# Nanobody substitutions against an MI domain-containing protein

The target is an MI domain-containing protein from rosids.

Target sequence: MAKGFSRVDQDAFKGGSDRIGGDLPRYKKDTVTIIQEYFLSDDILELIRSLENLGSLEYNSVFLKKLITLAMDRKNKEKEMASVLLSALHMEMFSTEDFINGFIMLLEST

Starting nanobody, numbered sequentially along the chain: QLQLVESGGGLVQPGGSLRLSCEASGFPFGALMMGWYRQAPGKQRELVAYITLVDTTNYADSVKGRFTISRDNAKNTVYLQMNSLRPEDTAIYYCAKLKGGYPIPIPSYWGKGTPVTVSS

This is the structural model for those sequences.
């Protein structure tokens, strides 16, 4: 449990992002590009940086669904790369709830 | 073994400065998003500052302009430069590994803490 957080701290903080709730169609297009570049480069840190620059963390579950969908059509190497990336995203950026919601979205579209 | 080790705390007079360090080890991808929290006696732990992978920095209003978060990726170390210290800055300061989160990041791993006392 994240006991170090308080409501006062949340109200006192000013984030550095200028984003307004993101444009989902554009987000989907940009994430396809980001994922395809990752499959070519094997560069997890660059992918994470690109996601952070998008600043649309409310769409983490959408990213997860897209990553898995694209990896399903790839060879074993890219599937393994996607698995490693999923672990890194869980460790670095995405909540367990993001993963649960992403998996639900994937199952609903299959 | 995952570790966050804070250092640099101590006793300082009002108006003084301290530089806290947090060395991270055992994290497979390094110490990407990191933050500093503090907990004064009898109070809840509060987020003070954080830094993202792309070096975007964010501060609590109470420390803005006085505190600076930075890092040295070669050393896997995050710093908190604390200037113009006030008695109300007295607390145990904790380093934390963060995950991205809206509207603010969520702590996923904690250091042991380093005490800071600002007193005449």
């Amino acid at each position: 449990m994240a006991k170090g957080f308080s409501r006062v701290d949340q109200d006192a903080f000013k984030g550095g992002s200028d984003r307004i709730g993101g444009d989902l169609p554009r987000y989907k297009k940009d994430t396809v590009t980001i994922i395809q570049e990752y499959f070519l480069s094997d560069d997890i840190l660059e992918l994470i940086r690109s996601l952070e620059n998008l600043g649309s963390l409310e769409y983490n579950s959408v990213f997860l669904k897209k990553l898995i969908t694209l990896a399903m059509d790839r060879k074993n190497k890219e599937k393994e790369m996607a698995s490693v990336l999923l672990s890194a995203l869980h460790m670095e950026m995405f909540s367990t709830e993001d993963f649960i919601n992403g998996f639900i979205m994937l199952l609903e579209s299959t | 073994q995952l570790q966050l080790v804070e250092s640099g705390g101590g006793l300082v007079q009002p108006g003084g400065s301290l530089r806290l360090s947090c060395e991270a080890s055992g994290f497979p991808f390094g110490a990407l998003m990191m933050g500093w929290y503090r907990q004064a006696p009898g109070k809840q732990r509060e987020l003070v500052a954080y830094i993202t992978l792309v070096d975007t920095t964010n501060y609590a209003d109470s420390v803005k302009g006085r505190f600076t978060i930075s890092r040295d990726n070669a050393k896997n170390t995050v710093y908190l430069q604390m200037n113009s210290l006030r008695p109300e800055d007295t607390a145990i300061y904790y380093c934390a590994k963060l995950k991205g989160g809206y509207p603010i990041p969520i702590p996923s791993y904690w250091g042991k803490g380093t005490p800071v006392t600002v007193s005449s």

The structures and binding effects described here may be plausible, but all are computed rather than measured.

## Step 1: G100V

Binder G100, in CDR3, only brushes target L57, E92 and M93. What happens when it becomes valine?

Prediction: The variant ranks higher and becomes the incumbent. V100 rests against target E52 and forms a backbone-to-backbone hydrogen bond with E92. The pose shifts: binder L2 and F27 reach target M91, and binder Y102 hydrogen-bonds to the target's M93 backbone. Binder F29 leaves target E92, and framework L47 and Y50 leave target F13. Replacing flexible glycine may steady the loop for backbone pairing.

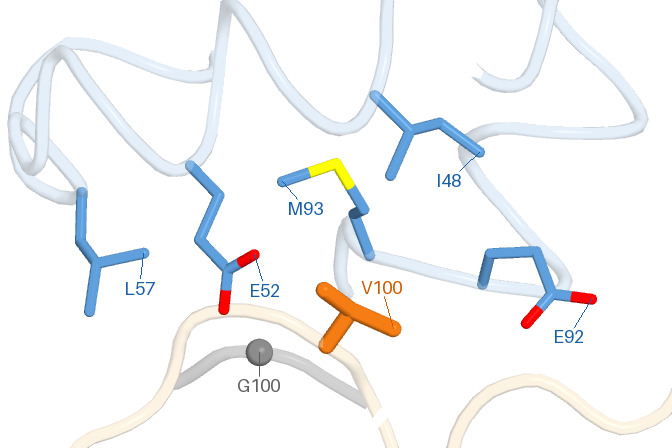
G100V among target I48, E52, L57, E92 and M93, with the old side chain gray, the new one orange and target residues blue. These views use one predicted model apiece and draw its polar contacts as dashes; the text goes by what most predictions agree on, which may be fewer bonds.

## Step 2: V100E

Binder V100 lies against target E52 and pairs with the backbone of E92. How does glutamate fare here?

Prediction: The predicted effect is negative, so valine stays. No reliable pose emerges from which to read contacts, but repulsion from the two target glutamates is a plausible cause.

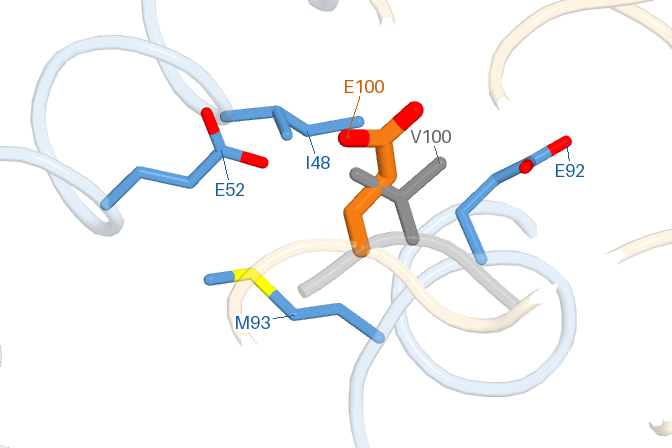
V100E with target I48, E52, E92 and M93.

## Step 3: L53I

In CDR2, binder L53 grazes target R49 and E52. Does switching to its isomer, isoleucine, matter?

Prediction: The substitution is predicted to be tolerated, ranking about level with the incumbent, and is not carried forward. I53 keeps those faint contacts and also skims target I48, probably too lightly to make a difference.

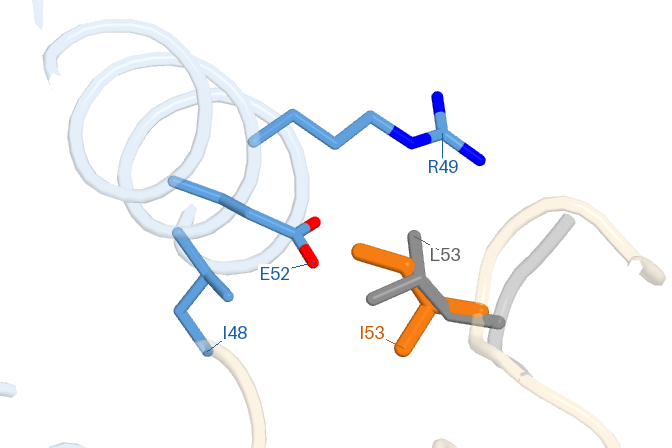
L53I beside target I48, R49 and E52.

## Step 4: L53V

What if binder L53, still loosely touching target R49 and E52, is shortened to valine?

Prediction: This variant ranks lower, and leucine remains. V53 retains only a glancing contact with target R49, suggesting that it is too short to reach across this part of the helix.

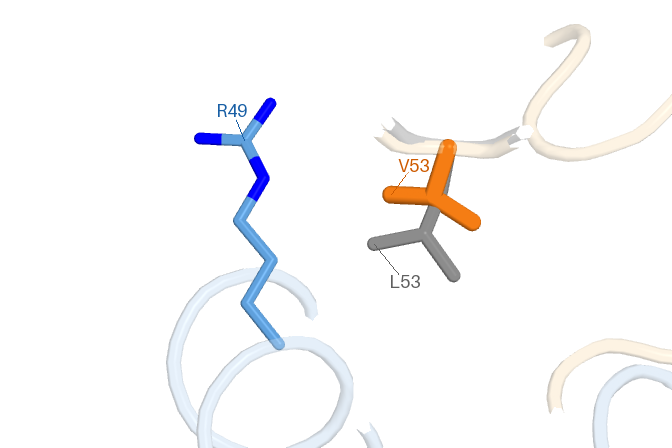
L53V near target R49, with the old binder laid onto the new pose.

## Step 5: F29Y

Binder F29, in CDR1, sits on a nonpolar patch formed by target I44, V84 and A88. What does adding a hydroxyl to its ring do?

Prediction: The modelled interface improves, and F29Y joins G100V in the incumbent. Y29 keeps target I44 and A88 and trades V84 for E92, while binder F27 comes away from target M91. Tyrosine probably suits a site where a nonpolar patch borders a charged residue.

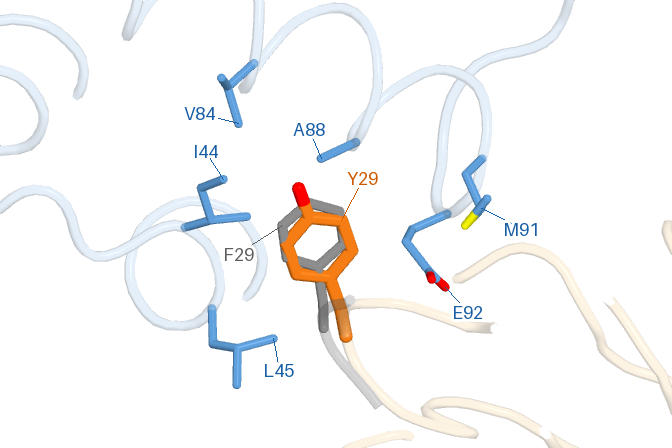
F29Y among target I44, L45, V84, A88, M91 and E92.

## Step 6: M33Y

Binder M33, also in CDR1, makes no lasting contact with the target. How does tyrosine compare?

Prediction: M33Y gives a better predicted binder and is kept. Y33 lies against target E52 and hydrogen-bonds to it, and binder V100 gains packing against target E92. The rigid ring likely holds its hydroxyl where the carboxylate can accept a hydrogen bond, something methionine cannot offer.

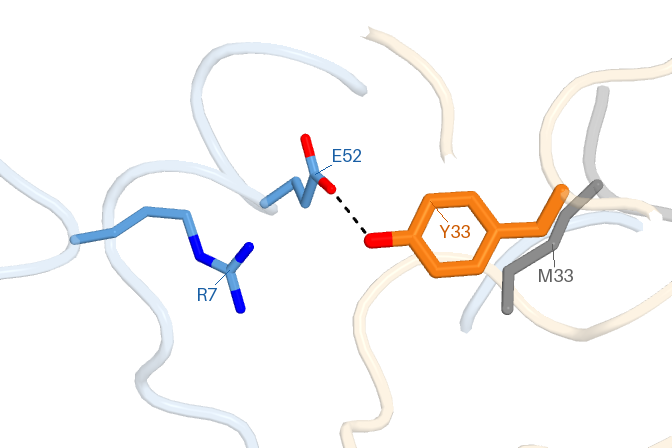
M33Y with target R7 and E52.

## Step 7: L98N

Binder L98, in CDR3, has only marginal contact with target E92. What follows from placing polar asparagine there?

Prediction: The design ranks lower, so L98 stays. N98 touches target E92 just as lightly, but binder Y33 loses its hydrogen bond and packing with target E52, and binder L53 also stops packing there. Leucine may support the neighbouring loops from within the nanobody; its own target contact does not explain the result.

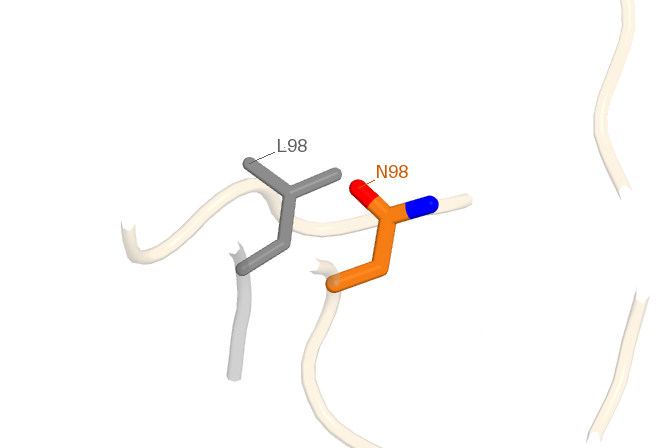
L98N, with no target residue close enough to be drawn.

## Step 8: L53I

With F29Y/M33Y in place, binder L53 now presses against target R49 and E52. How does isoleucine fare in this setting?

Prediction: Here it is predicted to be severely damaging and is dropped. I53 contacts target I48, R49 and E52, and the pose shifts, bringing binder Y29 onto target L45 and binder V54 onto target R49 and E52. However, binder V100 loses target I48, E52 and its backbone bond with E92. Branching next to the backbone may be harder to accommodate once this position fits closely. A substitution's effect can depend on its background.

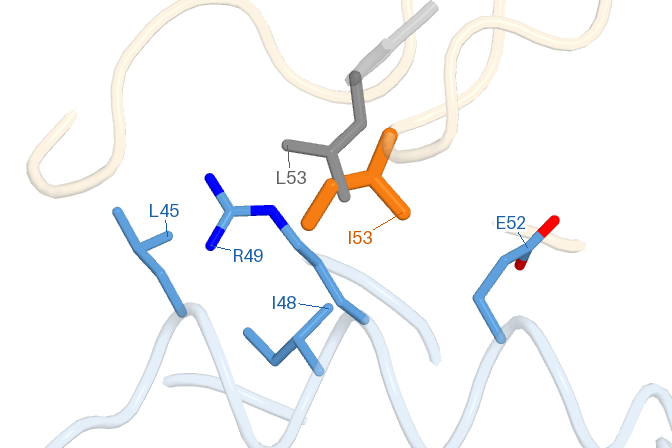
L53I with target L45, I48, R49 and E52.

## Step 9: T52H

Binder T52, in CDR2, just reaches target E52. What is the effect of the larger histidine?

Prediction: The modelled interface deteriorates sharply, and threonine is retained. Binder H52 hydrogen-bonds to target E52, but that glutamate loses its bond to binder Y33 and its packing with Y33 and L53. Histidine appears to compete for a partner that is already well engaged.

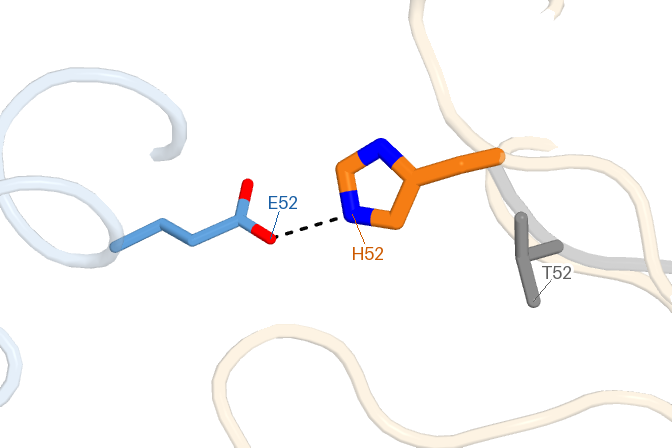
Binder T52H beside target E52.

## Step 10: Y33L

Binder Y33 both leans on target E52 and hydrogen-bonds to it. What happens with leucine in its place?

Prediction: The variant ranks far lower, leaving the incumbent unchanged. L33 has no stable target contact. Although binder F27 regains target M91, binder Y29 loses target E92 and binder L53 loses its packing on target E52. Hydrophobic bulk alone seems unable to replace tyrosine's reach and hydroxyl.

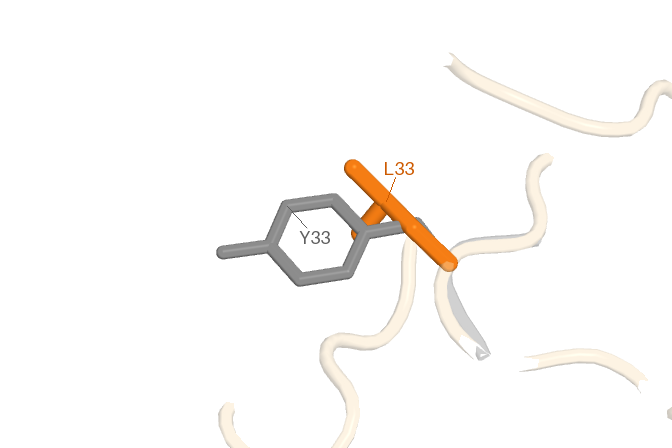
Y33L, with the old binder laid onto the new pose and no target residue near enough to draw.

## Step 11: V100Y

Binder V100 now nestles among target I48, E52, E92 and M93, with a backbone bond to E92. How does an aromatic side chain do here?

Prediction: V100Y is a much poorer predicted binder and is set aside. Y100 contacts target E52, L57 and M93 but lacks the backbone bond. In the shifted pose, binder V54 reaches target R49, while binder Y102 loses its bond to the target's M93 backbone. The ring is probably too large to let the loop sit as it does with valine.

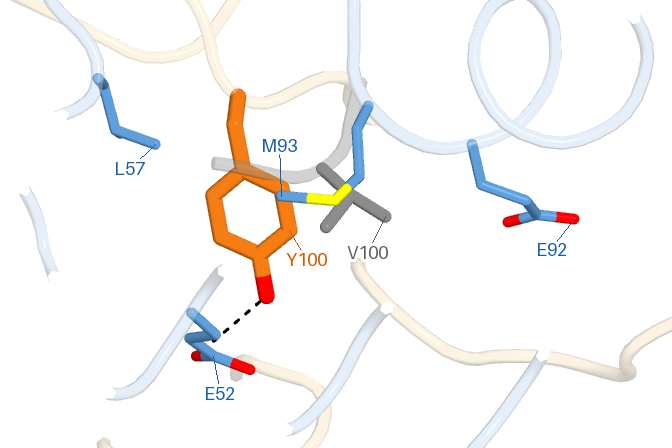
V100Y with target E52, L57, E92 and M93, the old binder laid onto the new pose.

## Step 12: L53M

Binder L53 rests on target R49 and E52. What changes with unbranched methionine?

Prediction: The substitution is predicted to be advantageous and enters the incumbent. M53 keeps both contacts and adds target I48. Isoleucine reaches the same residues in step 8, so those contacts alone do not explain the gain. Methionine's length and flexibility may let it reach them without dislodging binder V100.

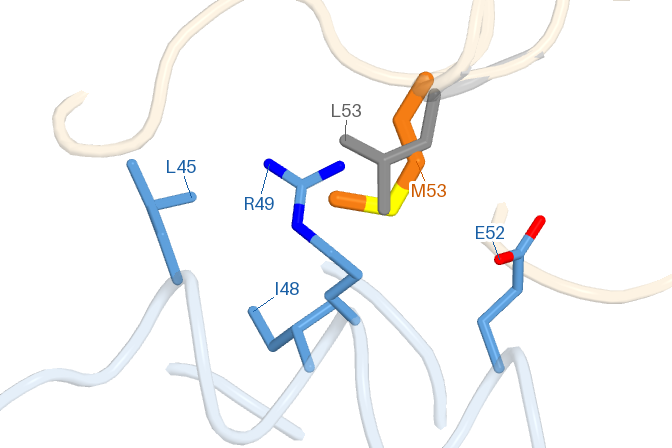
L53M with target L45, I48, R49 and E52, the old binder laid onto the new pose.

## Step 13: I104F

Binder I104, in CDR3, makes a faint contact with target G4. Where does phenylalanine leave the design?

Prediction: The predicted effect is strongly negative, and isoleucine stays. F104 settles against target Q10 and F13, and the pose moves. Binder Y29 gains target L45 and binder V100 gains target L57, but binder L32 loses target E92, and binder Y33 loses its bond and packing with target E52. The larger ring may tilt the nanobody away from more valuable contacts.

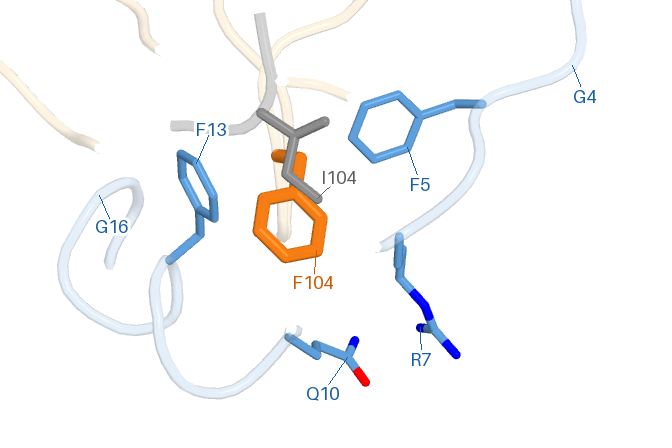
I104F among target G4, F5, R7, Q10, F13 and G16.

## Step 14: Y33K

Binder Y33 lies against the acidic target E52 and hydrogen-bonds to it. How does positively charged lysine compare?

Prediction: Lysine ranks far lower, so tyrosine is kept. K33 forms no salt bridge or other persistent target contact. The pose shifts and binder L2 meets target M91, but binder M53 and V100 lose target E52, and V100 also loses target I48. Opposite charge on a flexible chain seems a poor replacement for a donor held in place by a ring.

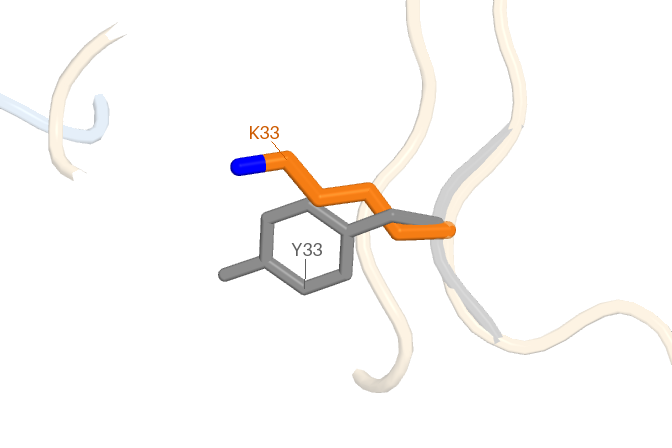
Y33K, with the old binder laid onto the new pose and no target residue within drawing range.

## Step 15: Y29K

Binder Y29 covers target I44, A88 and E92. What does lysine do at this partly nonpolar, partly acidic site?

Prediction: Y29K is predicted to be highly damaging and is not adopted. K29 merely brushes target L45. As the pose changes, binder L32 separates from target E92 and binder Y33 from target E52. The patch probably needs a broad aromatic surface, which both phenylalanine and tyrosine supply.

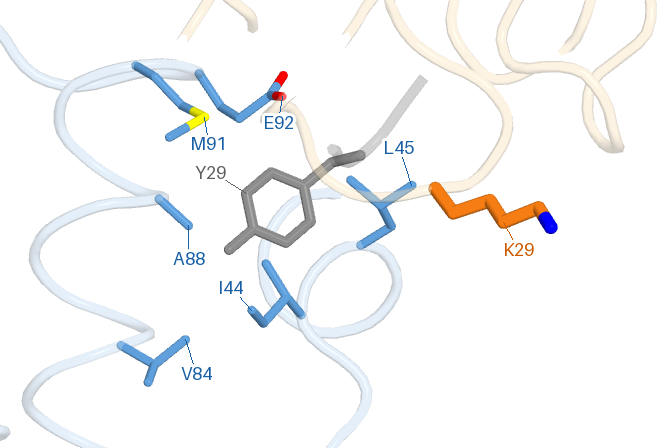
Y29K among target I44, L45, V84, A88, M91 and E92.

## Step 16: Y102Q

Binder Y102, in CDR3, lies on target L57 and hydrogen-bonds to target N60 and the M93 backbone. How does glutamine, another hydrogen-bonding residue, perform?

Prediction: The result is a poorer predicted binder, and the incumbent stands. Q102 only grazes target L57 and M93 and makes neither hydrogen bond, although the shifted pose brings binder P103 onto L57. Tyrosine's ring likely provides nonpolar contact while also positioning the polar group.

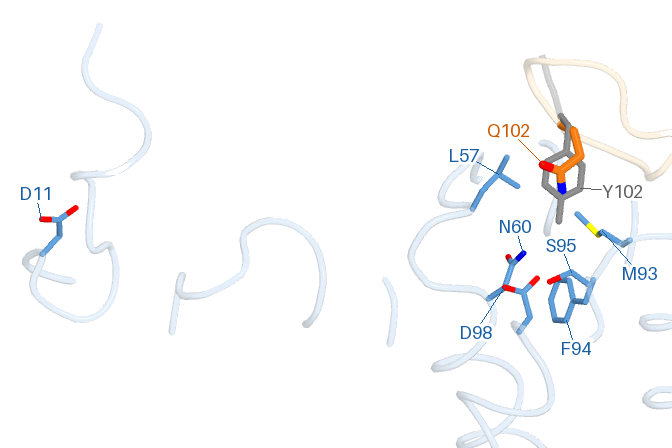
Y102Q with target D11, L57, N60, M93, F94, S95 and D98.

## Which design ranks highest?

The best design carries F29Y/M33Y/L53M/G100V. It ranks far higher than the start, and its interface is predicted with confidence.

Final sequence: QLQLVESGGGLVQPGGSLRLSCEASGFPYGALYMGWYRQAPGKQRELVAYITMVDTTNYADSVKGRFTISRDNAKNTVYLQMNSLRPEDTAIYYCAKLKVGYPIPIPSYWGKGTPVTVSS

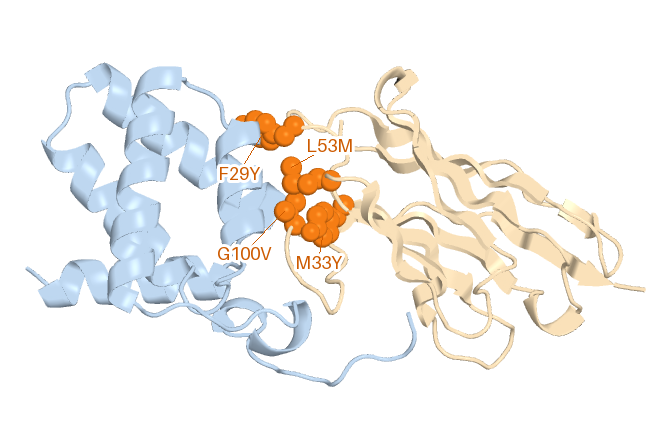
The whole final complex, with the target pale blue, the binder pale orange and side chains that differ from the start as orange spheres.

## What does this target want from a binder?

The predictions favor a binder that engages target E52 and E92 while covering the nonpolar surface around them. In CDR1, that means an aromatic residue at 29, preferably tyrosine, over target I44 and A88, and tyrosine at 33 to hydrogen-bond with target E52. In CDR2, flexible methionine at 53 spans target I48, R49 and E52. In CDR3, compact valine at 100 allows backbone pairing with target E92, and tyrosine at 102 links target L57, N60 and M93.

Several unvaried positions also make contacts in the model. Binder K97 forms a salt bridge with target E92, and binder K99 hydrogen-bonds to the backbone of target H90 and F94. Binder P28, L32 and P103 add packing.

The predictions disfavor lysine at 29 or 33, leucine at 33, valine or isoleucine at 53, glutamate or tyrosine at 100, and glutamine at 102. They also favor keeping binder T52, L98 and I104, light as their contacts are: the substitution tried at each separates binder Y33 from target E52. In this series, new contacts do not compensate for losing that hydrogen bond or the backbone pairing at target E92.